# Side-chain requirements for a nanobody against a phage head-tail adapter protein

The target was a phage head-tail adapter protein from Alphaproteobacteria, possibly represented here by a single domain. The site comprised β-strands and adjoining loops, where aliphatic and aromatic side chains lay among charged ones, notably arginines. All structures and changes in binding described here were predicted rather than measured.

Target sequence: MADELAGALNQRVAIETWVAARDAAGADTGHWQAAGPAYAAVVPDGAGGVAGEARRSRRRWLVTLRAPTVVSLTSRLIWNGRYLAVLAVESDPRRPDRVQLRCEGREA

Starting nanobody (VHH) sequence: QLQLVESGGGLVQAGGSMRLSCAASRNIRFDFMGWHRQAPGKQRELVAKIYQDLTLYADSVKGRFTISRDNTKNTVYLQMNSLKVEDTAVYYCAAAEDFFIPNYWGQGTQVTVSS

The predicted pose of the binder on its target:
Amino acid sequence: MADELAGALNQRVAIETWVAARDAAGADTGHWQAAGPAYAAVVPDGAGGVAGEARRSRRRWLVTLRAPTVVSLTSRLIWNGRYLAVLAVESDPRRPDRVQLRCEGREA
Amino acid sequence: QLQLVESGGGLVQAGGSMRLSCAASRNIRFDFMGWHRQAPGKQRELVAKIYQDLTLYADSVKGRFTISRDNTKNTVYLQMNSLKVEDTAVYYCAAAEDFFIPNYWGQGTQVTVSS
């Protein structure tokens, strides 16, 4: 009762998805396309991590979104002015209303 | 500037094993590394990826293929076991610097699985 998904999704993220394309010469000309905002739960995913300056600049996050979602491994998130790289997209068949993402922070 | 060179491809009988190697021209610790494949007439598809402690596999190869890396040699491997005819394809090593969108590709190596 107290753990409803809607209450947990209190962060706003922007989703971008890579649109692949090639020009007539075969060169990659893809771009990031906005795929809309979403509400998310965003929590640190640092269990068992070892501290280091490089590791701190690439902090891991566990992000939960309501299913269905357009997010895939070719997506990135924008949250609090930084990019989150999507490392894994996980779903639990016993909880089909949500998708969990393992993410890592990136600087622009 | 990252160059990727694949090796290890060839002809193998169904049920057999083969190991592909991908040598990188620099340290790849913070790069998203992966193997993709393209069969004739089909789109290139992800086979496996590795980033630090995380691996992911296409469903069609899960349990049969293993991606790994040796950071001292800047090399990524794809161990392919229990090979099937449908695994026949050109296999490409791929790298991406900041997001999981490959922006460096190797030349590809042909894997042909005969029945």
């Amino acid at each position: 009762m107290a753990d409803e998904l809607a209450g947990a999704l209190n962060q706003r993220v922007a989703i971008e998805t890579w649109v692949a394309a090639r020009d007539a010469a075969g060169a990659d000309t893809g771009h990031w396309q906005a795929a809309g905002p979403a509400y998310a739960a965003v929590v640190p995913d640092g269990a068992g991590g070892v501290a280091g300056e490089a590791r701190r600049s690439r902090r891991r996050w566990l992000v939960t979104l309501r299913a269905p979602t357009v997010v895939s491994l070719t997506s990135r998130l924008i949250w609090n002015g930084r990019y989150l790289a999507v490392l894994a997209v996980e779903s639990d068949p016993r909880r089909p209303d949500r998708v969990q993402l393992r993410c890592e922070g990136r600087e622009a | 500037q990252l160059q990727l060179v694949e090796s290890g491809g060839g002809l193998v009988q169904a049920g057999g094993s083969m190991r592909l190697s991908c040598a990188a021209s620099r340290n790849i610790r913070f790069d998203f590394m992966g193997w993709h494949r393209q069969a004739p007439g089909k789109q290139r598809e992800l086979v496996a990826k590795i980033y630090q402690d995380l691996t992911l596999y296409a469903d069609s190869v899960k349990g049969r293929f293993t991606i790994s890396r040796d950071n001292t040699k800047n090399t990524v491997y794809l161990q392919m076991n229990s090979l099937k005819v449908e695994d026949t394809a050109v296999y490409y090593c791929a790298a991406a610097e900041d997001f999981f969108i490959p922006n460096y590709w190797g030349q590809g190596t042909q894997v042909t699985v005969s029945s």

Residues were numbered sequentially along each chain, without an antibody numbering scheme. The starting binder engaged the target through all three complementarity-determining regions (CDRs): CDR1 lay near target Arg58, Leu87 and Arg106, CDR2 around Arg60, Leu87 and Glu104, and CDR3 across a patch including Trp18, Trp32 and Tyr83. Each mutant was made from, and compared with, the best design so far, termed the baseline.

## 1. L54T+F99H

For L54T+F99H, the predicted verdict was worse binding. Binder Leu54 in CDR2 had rested against target Leu87, while Phe99 in CDR3 had nestled among target Trp32, Arg76, Tyr83, Ala85 and Arg106. The mutant could not be placed reliably on the target. Both replacements were more polar and plausibly weakened hydrophobic packing, although their effects could not be separated.

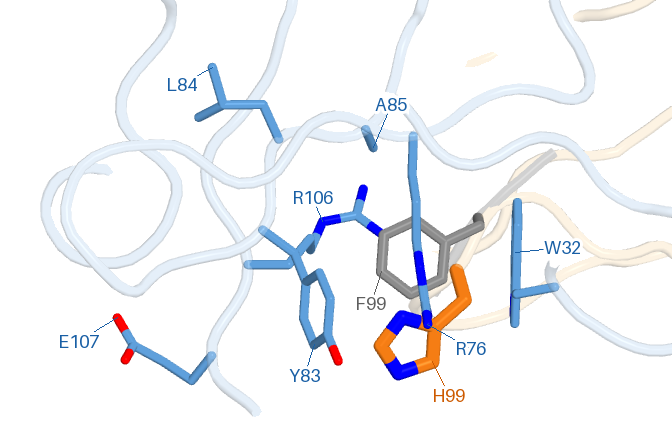
F99H overlaid on the earlier pose, with the old side chain gray, the new one orange, and target residues including Trp32, Tyr83 and Arg106 blue. Here and below, any dashes link polar atoms that lie close in one sampled model; the discussion ignores those that don't recur across predictions.

## 2. F32L+F99G

With F32L+F99G in place, predicted binding fell. Binder Phe32 in CDR1 had contacted target Leu87 and Arg106. Leucine kept its hydrophobicity but lacked the flat ring, and glycine removed the side chain at binder position 99 altogether. No dependable complex emerged, perhaps through lost aromatic packing, and the starting design remained the baseline.

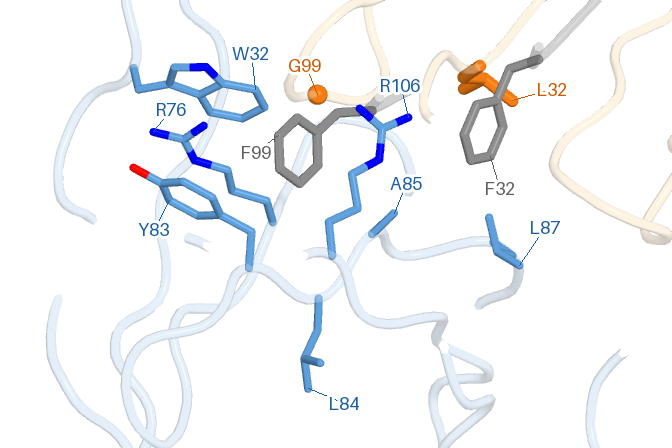
F32L+F99G with target Trp32, Tyr83, Leu87 and Arg106.

## 3. L56D+I101Q

The model suggested that L56D+I101Q left affinity higher than before. In CDR2, Asp56 preserved the leucine's contact with target Leu73 and added a hydrogen bond to the backbone of target Val89. In CDR3, Gln101 stayed against target Trp18 and Trp32 but gave up Thr74.

Elsewhere, binder Leu46 met target Leu73, binder Lys49 hydrogen-bonded to that residue's backbone, and binder Phe32 lost target Arg106. The added hydrogen bonds may explain the gain, though neither mutation could be credited alone. Both were carried forward.

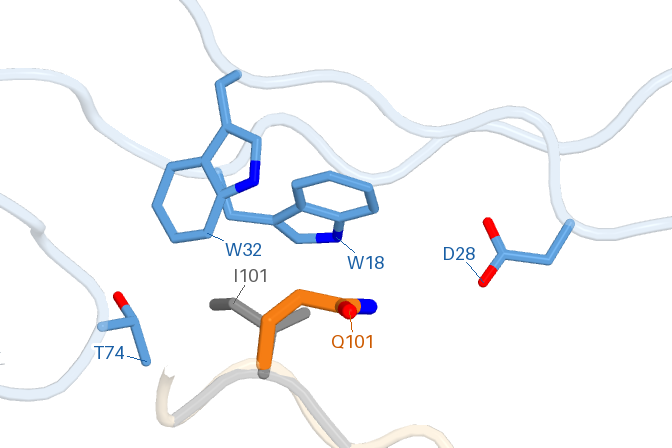
I101Q with target Trp18, Asp28, Trp32 and Thr74.

## 4. Y51K+F100M

Carrying Y51K+F100M, the nanobody was predicted to bind far more weakly than the baseline. Tyr51 in CDR2 had lain against target Leu87 and Glu104, hydrogen-bonding to the latter, whereas Phe100 in CDR3 had only grazed target Leu73 and Thr74. Although lysine could in principle pair with glutamate, no credible binding mode was found. Loss of the tyrosine was the likelier cause, but it was not isolated here.

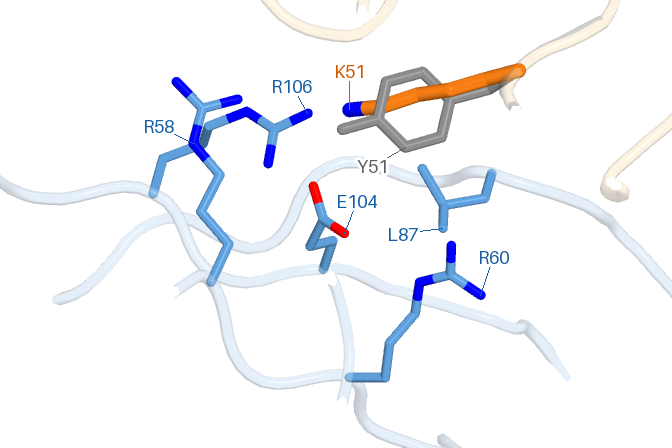
Y51K overlaid on the earlier pose, near target Leu87, Glu104 and Arg106.

## 5. F32H

The computed consequence of F32H for complex formation was a large loss. Binder Phe32 had covered target Ala85 and Leu87, both nonpolar strand residues, and the mutant's position on the target was uncertain. Histidine is aromatic but smaller and more polar, so this patch appeared to need hydrophobicity that a ring alone did not guarantee.

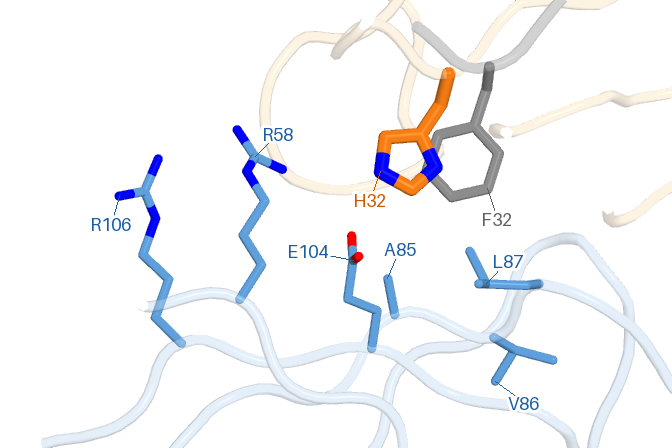
F32H with target Ala85, Val86, Leu87 and Arg106.

## 6. Y51G

Y51G was judged far worse in predicted binding. Glycine deprived the binder of both the ring that lay over target Leu87 and the hydroxyl available to target Glu104, and no reliable complex was obtained. This single mutation indicated that Tyr51 mattered in itself, although added backbone flexibility may also have contributed.

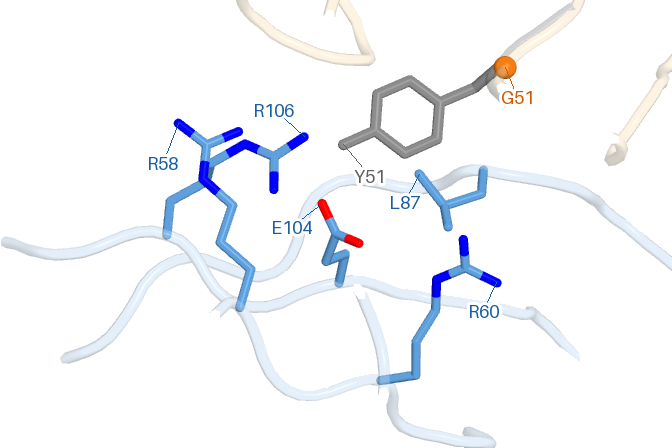
Y51G superimposed on the earlier pose, beside target Arg60, Leu87 and Glu104.

## 7. K49F+L54Y

With K49F+L54Y in CDR2, modelled binding dropped sharply. Binder Lys49 had hydrogen-bonded to the target backbone at Leu73 and Val86 while lying along Leu73 and Leu87. Binder Leu54 had contacted target Leu87 and Arg102. Phenylalanine cannot donate such bonds, and either new ring might have crowded the interface, but the mutant's geometry was too uncertain to tell.

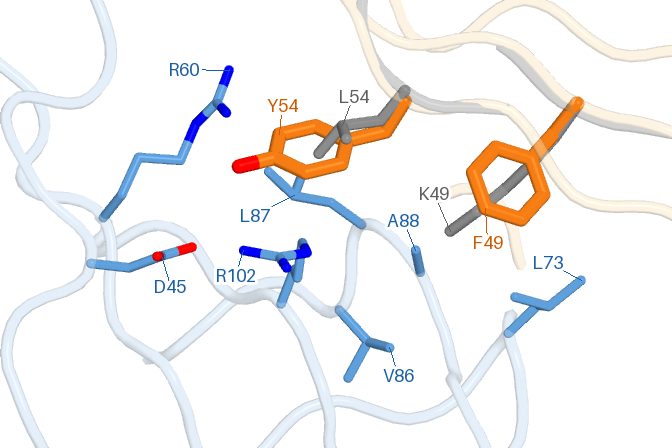
K49F+L54Y overlaid on the earlier pose, with target Leu73, Val86, Leu87 and Arg102.

## 8. K49L+D53Y

The model indicated that K49L+D53Y left affinity much lower, with no well-defined complex. Leucine retained aliphatic bulk at binder position 49 but lacked the amine that bonded to the target backbone. Tyrosine could not reproduce the salt bridge between Asp53 in CDR2 and target Arg60. Either missing polar interaction could have accounted for the decline.

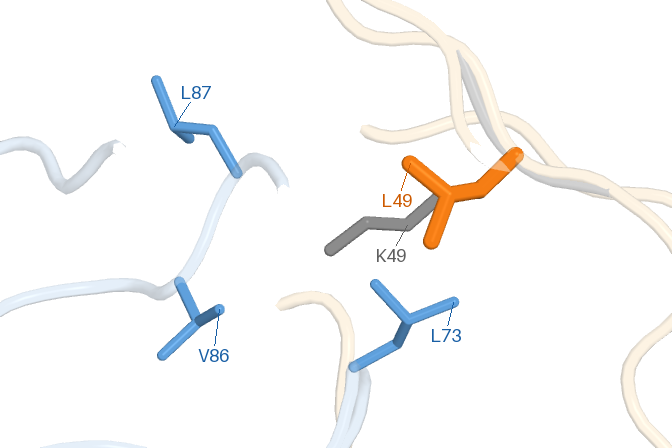
K49L laid onto the earlier pose, with target Leu73, Val86 and Leu87.

## 9. Y51N

Bearing Y51N, the nanobody was expected to be a far weaker binder than the baseline, and its placement was unresolved. Asparagine can form hydrogen bonds, but was probably too short to reach target Glu104 while covering Leu87 as tyrosine had. Together with Y51G, this suggested that the position needed reach and a broad surface.

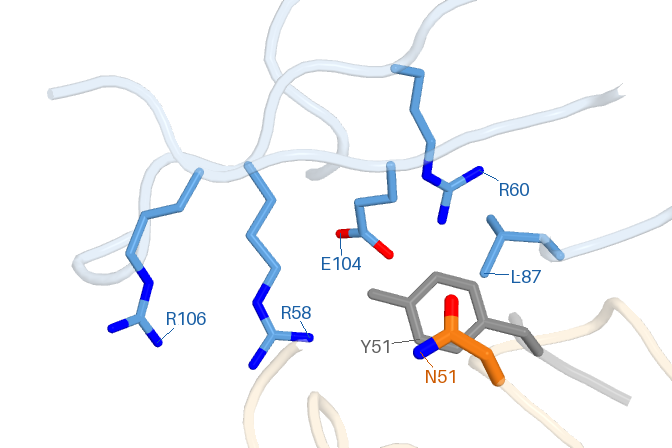
Y51N with target Arg58, Leu87 and Glu104.

## 10. F30D+D98L

The predicted effect of F30D+D98L on complex formation was a gain. In CDR1, Phe30 had leaned on target Arg55, whereas Asp30 only brushed target Arg58. In CDR3, Leu98 gave up the aspartate's salt bridge to target Arg58, retained the backbone hydrogen bond to target Arg106, and added packing against that residue.

Leucine may have suited the aliphatic stem of the arginine, while Asp30 kept a negative charge near this basic region. Their contributions were not separated, and both entered the baseline.

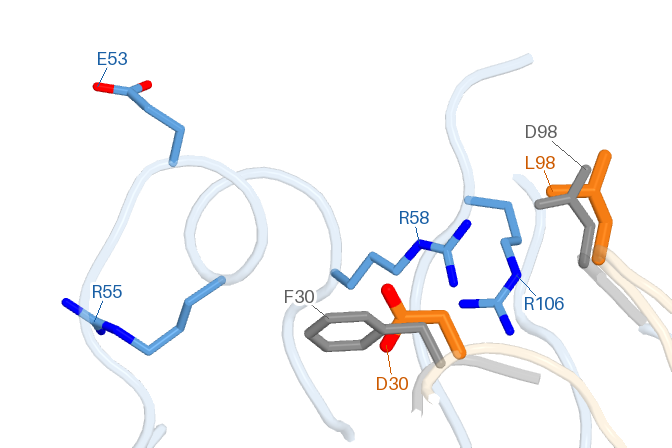
F30D+D98L with target Glu53, Arg55, Arg58 and Arg106.

## 11. Y51W+F99I

For Y51W+F99I, the computed verdict was far worse binding, without a trustworthy structure of the complex. Tryptophan enlarged binder position 51 and removed the hydroxyl suited to target Glu104. Isoleucine put a branched chain where binder Phe99 had presented a ring to target Trp32, Tyr83 and their neighbours. Hydrophobic character alone therefore seemed insufficient at one or both positions.

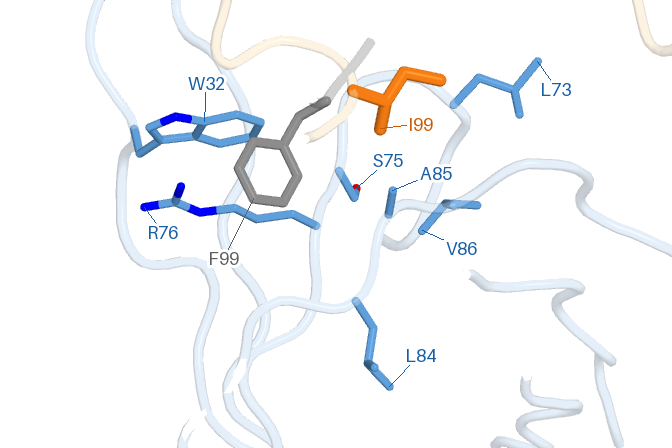
F99I with target Trp32, Arg76 and Ala85.

## 12. D56V

With D56V in place, predicted binding fell steeply, and the binder had no settled orientation. In the baseline, binder Asp56 had contacted only target Leu73, its earlier hydrogen bond being absent, so the contacts did not explain so large a loss. Because leucine had been accommodated in the starting design, valine's β-branched shape may have mattered alongside the lost charge.

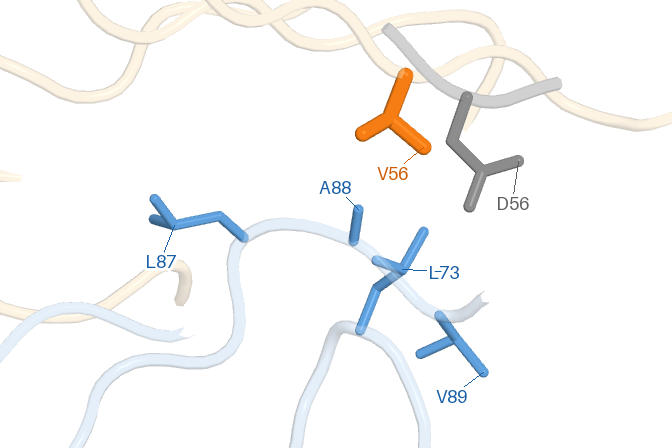
D56V with target Leu73, Leu87, Ala88 and Val89.

## 13. Q101K

According to the model, Q101K raised affinity for the target. Binder Lys101 lay against target Trp18 and Trp32, as glutamine had. Around target Arg106, binder Phe32 regained contact and Tyr51 added a hydrogen bond, while Leu98 lost its backbone bond. Binder Asp56 also reached target Ala88.

A cation may have been favored beside the tryptophan rings and nearby target Asp28, although the unchanged local contacts did not establish this. The mutation was carried forward.

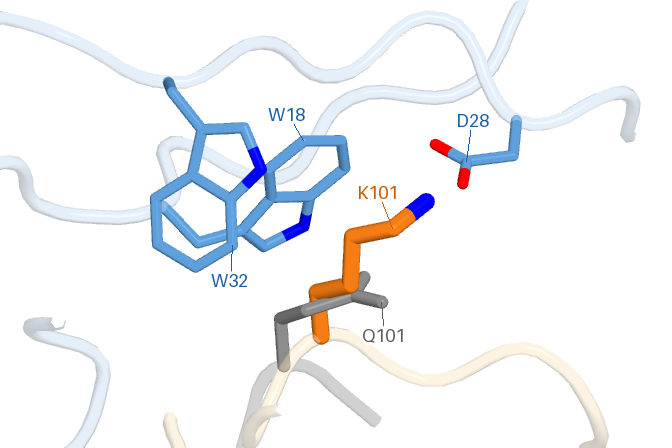
Q101K with target Trp18, Asp28 and Trp32.

## 14. F100Y+K101Q

Carrying F100Y+K101Q, the nanobody was modelled as a weaker binder than the baseline. Binder Phe100 had by now settled against target Leu87, whereas Tyr100 only skimmed target Trp18, Leu73 and Thr74. Gln101 kept both tryptophan contacts and hydrogen-bonded to target Trp32, and binder Leu98 recovered its backbone bond.

However, binder Phe32 lost target Ala85 and Arg106, and binder Asp56 lost target Ala88. Reversing the favorable Q101K could itself explain the decline, leaving the tyrosine's effect uncertain.

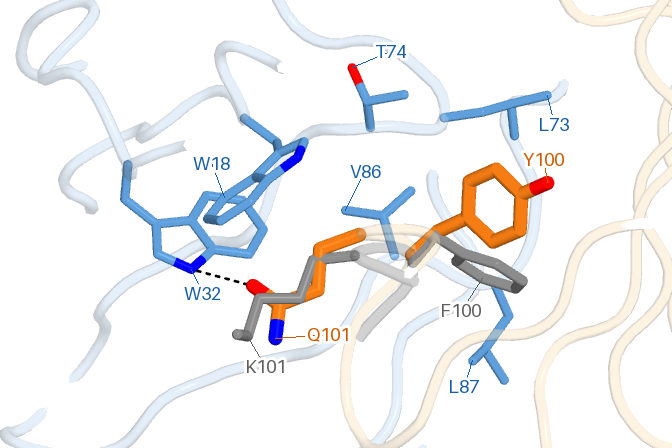
F100Y+K101Q with target Trp18, Trp32, Leu73 and Leu87.

## 15. F32W+F99S

F32W+F99S brought a large computed loss in complex formation, and no convincing arrangement was found. Tryptophan may have been too bulky where binder Phe32 had met target Ala85, Leu87 and Arg106. Serine, small and polar, was unlikely to fill the space that binder Phe99 had occupied beside target Trp32 and Tyr83. Either could have been responsible.

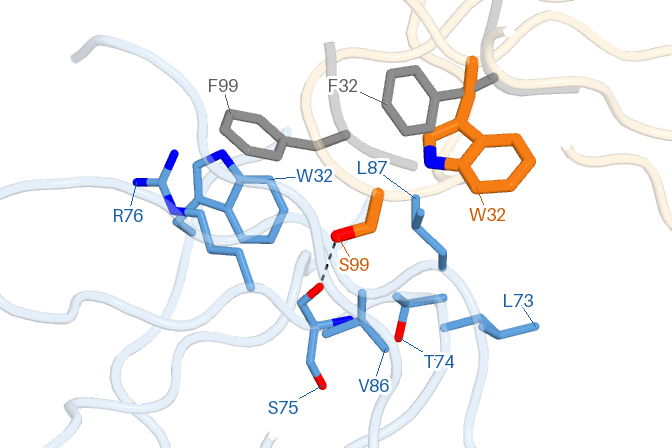
F32W+F99S with target Trp32, Arg76 and Leu87.

## 16. F100M+P102G

The prediction for F100M+P102G was far worse binding, with the binder's placement left unclear. In CDR3, Phe100 had contacted target Leu87, while Pro102 had made only glancing contact with target Trp18 and Asp28. These modest contacts hardly explained the loss. Exchanging a rigid ring and a proline for flexible residues may instead have loosened the loop presenting binder Phe99 and Lys101.

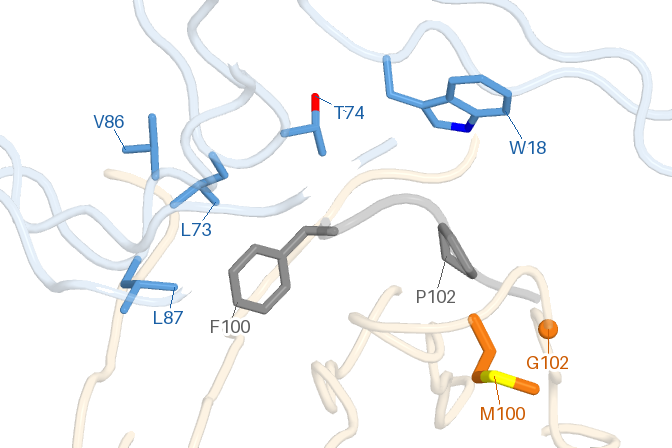
F100M+P102G overlaid on the earlier pose, with target Trp18, Leu73 and Leu87.

## 17. D30G+Y57M

With D30G+Y57M in place, computed binding declined. Binder Asp30 had been marginally in contact with target Arg106, as Gly30 now was with target Arg58. In CDR2, Tyr57 had grazed target Leu73, whereas Met57 found no consistent partner.

Binder Phe32 lost target Ala85 and Arg106. Conversely, binder Lys49 and Leu98 gained hydrogen bonds to target Leu87 and Arg106, respectively, binder Phe100 met target Leu73, and binder Arg44 no longer approached the like-charged target Arg22. The disturbance at Phe32 may have outweighed these changes, but the contacts gave no clear explanation. Neither mutation was kept.

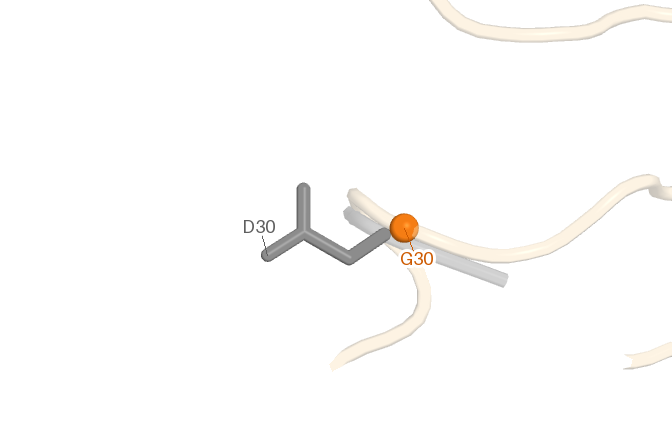
D30G, with no target residue near enough to be drawn.

## The preferred design and the requirements of the site

Mutant 13 was the best design overall, with predicted binding far better than that of the start. It carried F30D+L56D+D98L+I101K, position 101 having passed through glutamine.

Final sequence: QLQLVESGGGLVQAGGSMRLSCAASRNIRDDFMGWHRQAPGKQRELVAKIYQDLTDYADSVKGRFTISRDNTKNTVYLQMNSLKVEDTAVYYCAAAELFFKPNYWGQGTQVTVSS

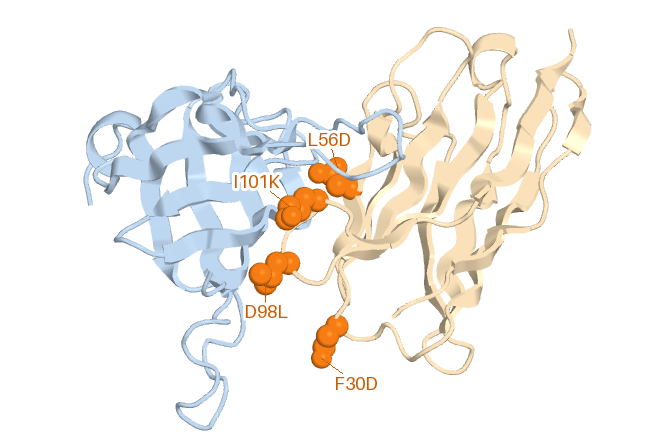
The final complex, with the target pale blue, the binder pale orange, and side chains differing from the start as orange spheres.

The predictions favored a binder that covered the target's strands with closely fitting aromatic side chains. The clearest evidence concerned binder Phe32, a nonpolar ring over target Ala85 and Leu87, and binder Tyr51, which combined packing with hydrogen bonds to target Glu104 and Arg106. Binder Phe99 also appeared central among target Trp32, Arg76 and Tyr83. Every mutant replacing it fared worse, although each carried a second mutation.

Around this core, the preferred polar groups were binder Lys49, bonding to the target backbone at Leu73 and Val86, Gln52 and Asp53 facing target Arg60, Asp56 beside target Leu73 and Val89, and Lys101 against the target's Trp18 and Trp32. Of these, only positions 56 and 101 were tested singly. Binder Leu54 and Phe100 against target Leu87, Leu98 against target Arg106, and the peripheral Asp30 had support only from paired mutations.

The predictions argued against histidine at binder position 32, small residues at 51 and valine at 56. More tentatively, they disfavored hydrophobic replacements for Lys49, removal of the phenyl ring at 99, and added flexibility in CDR3.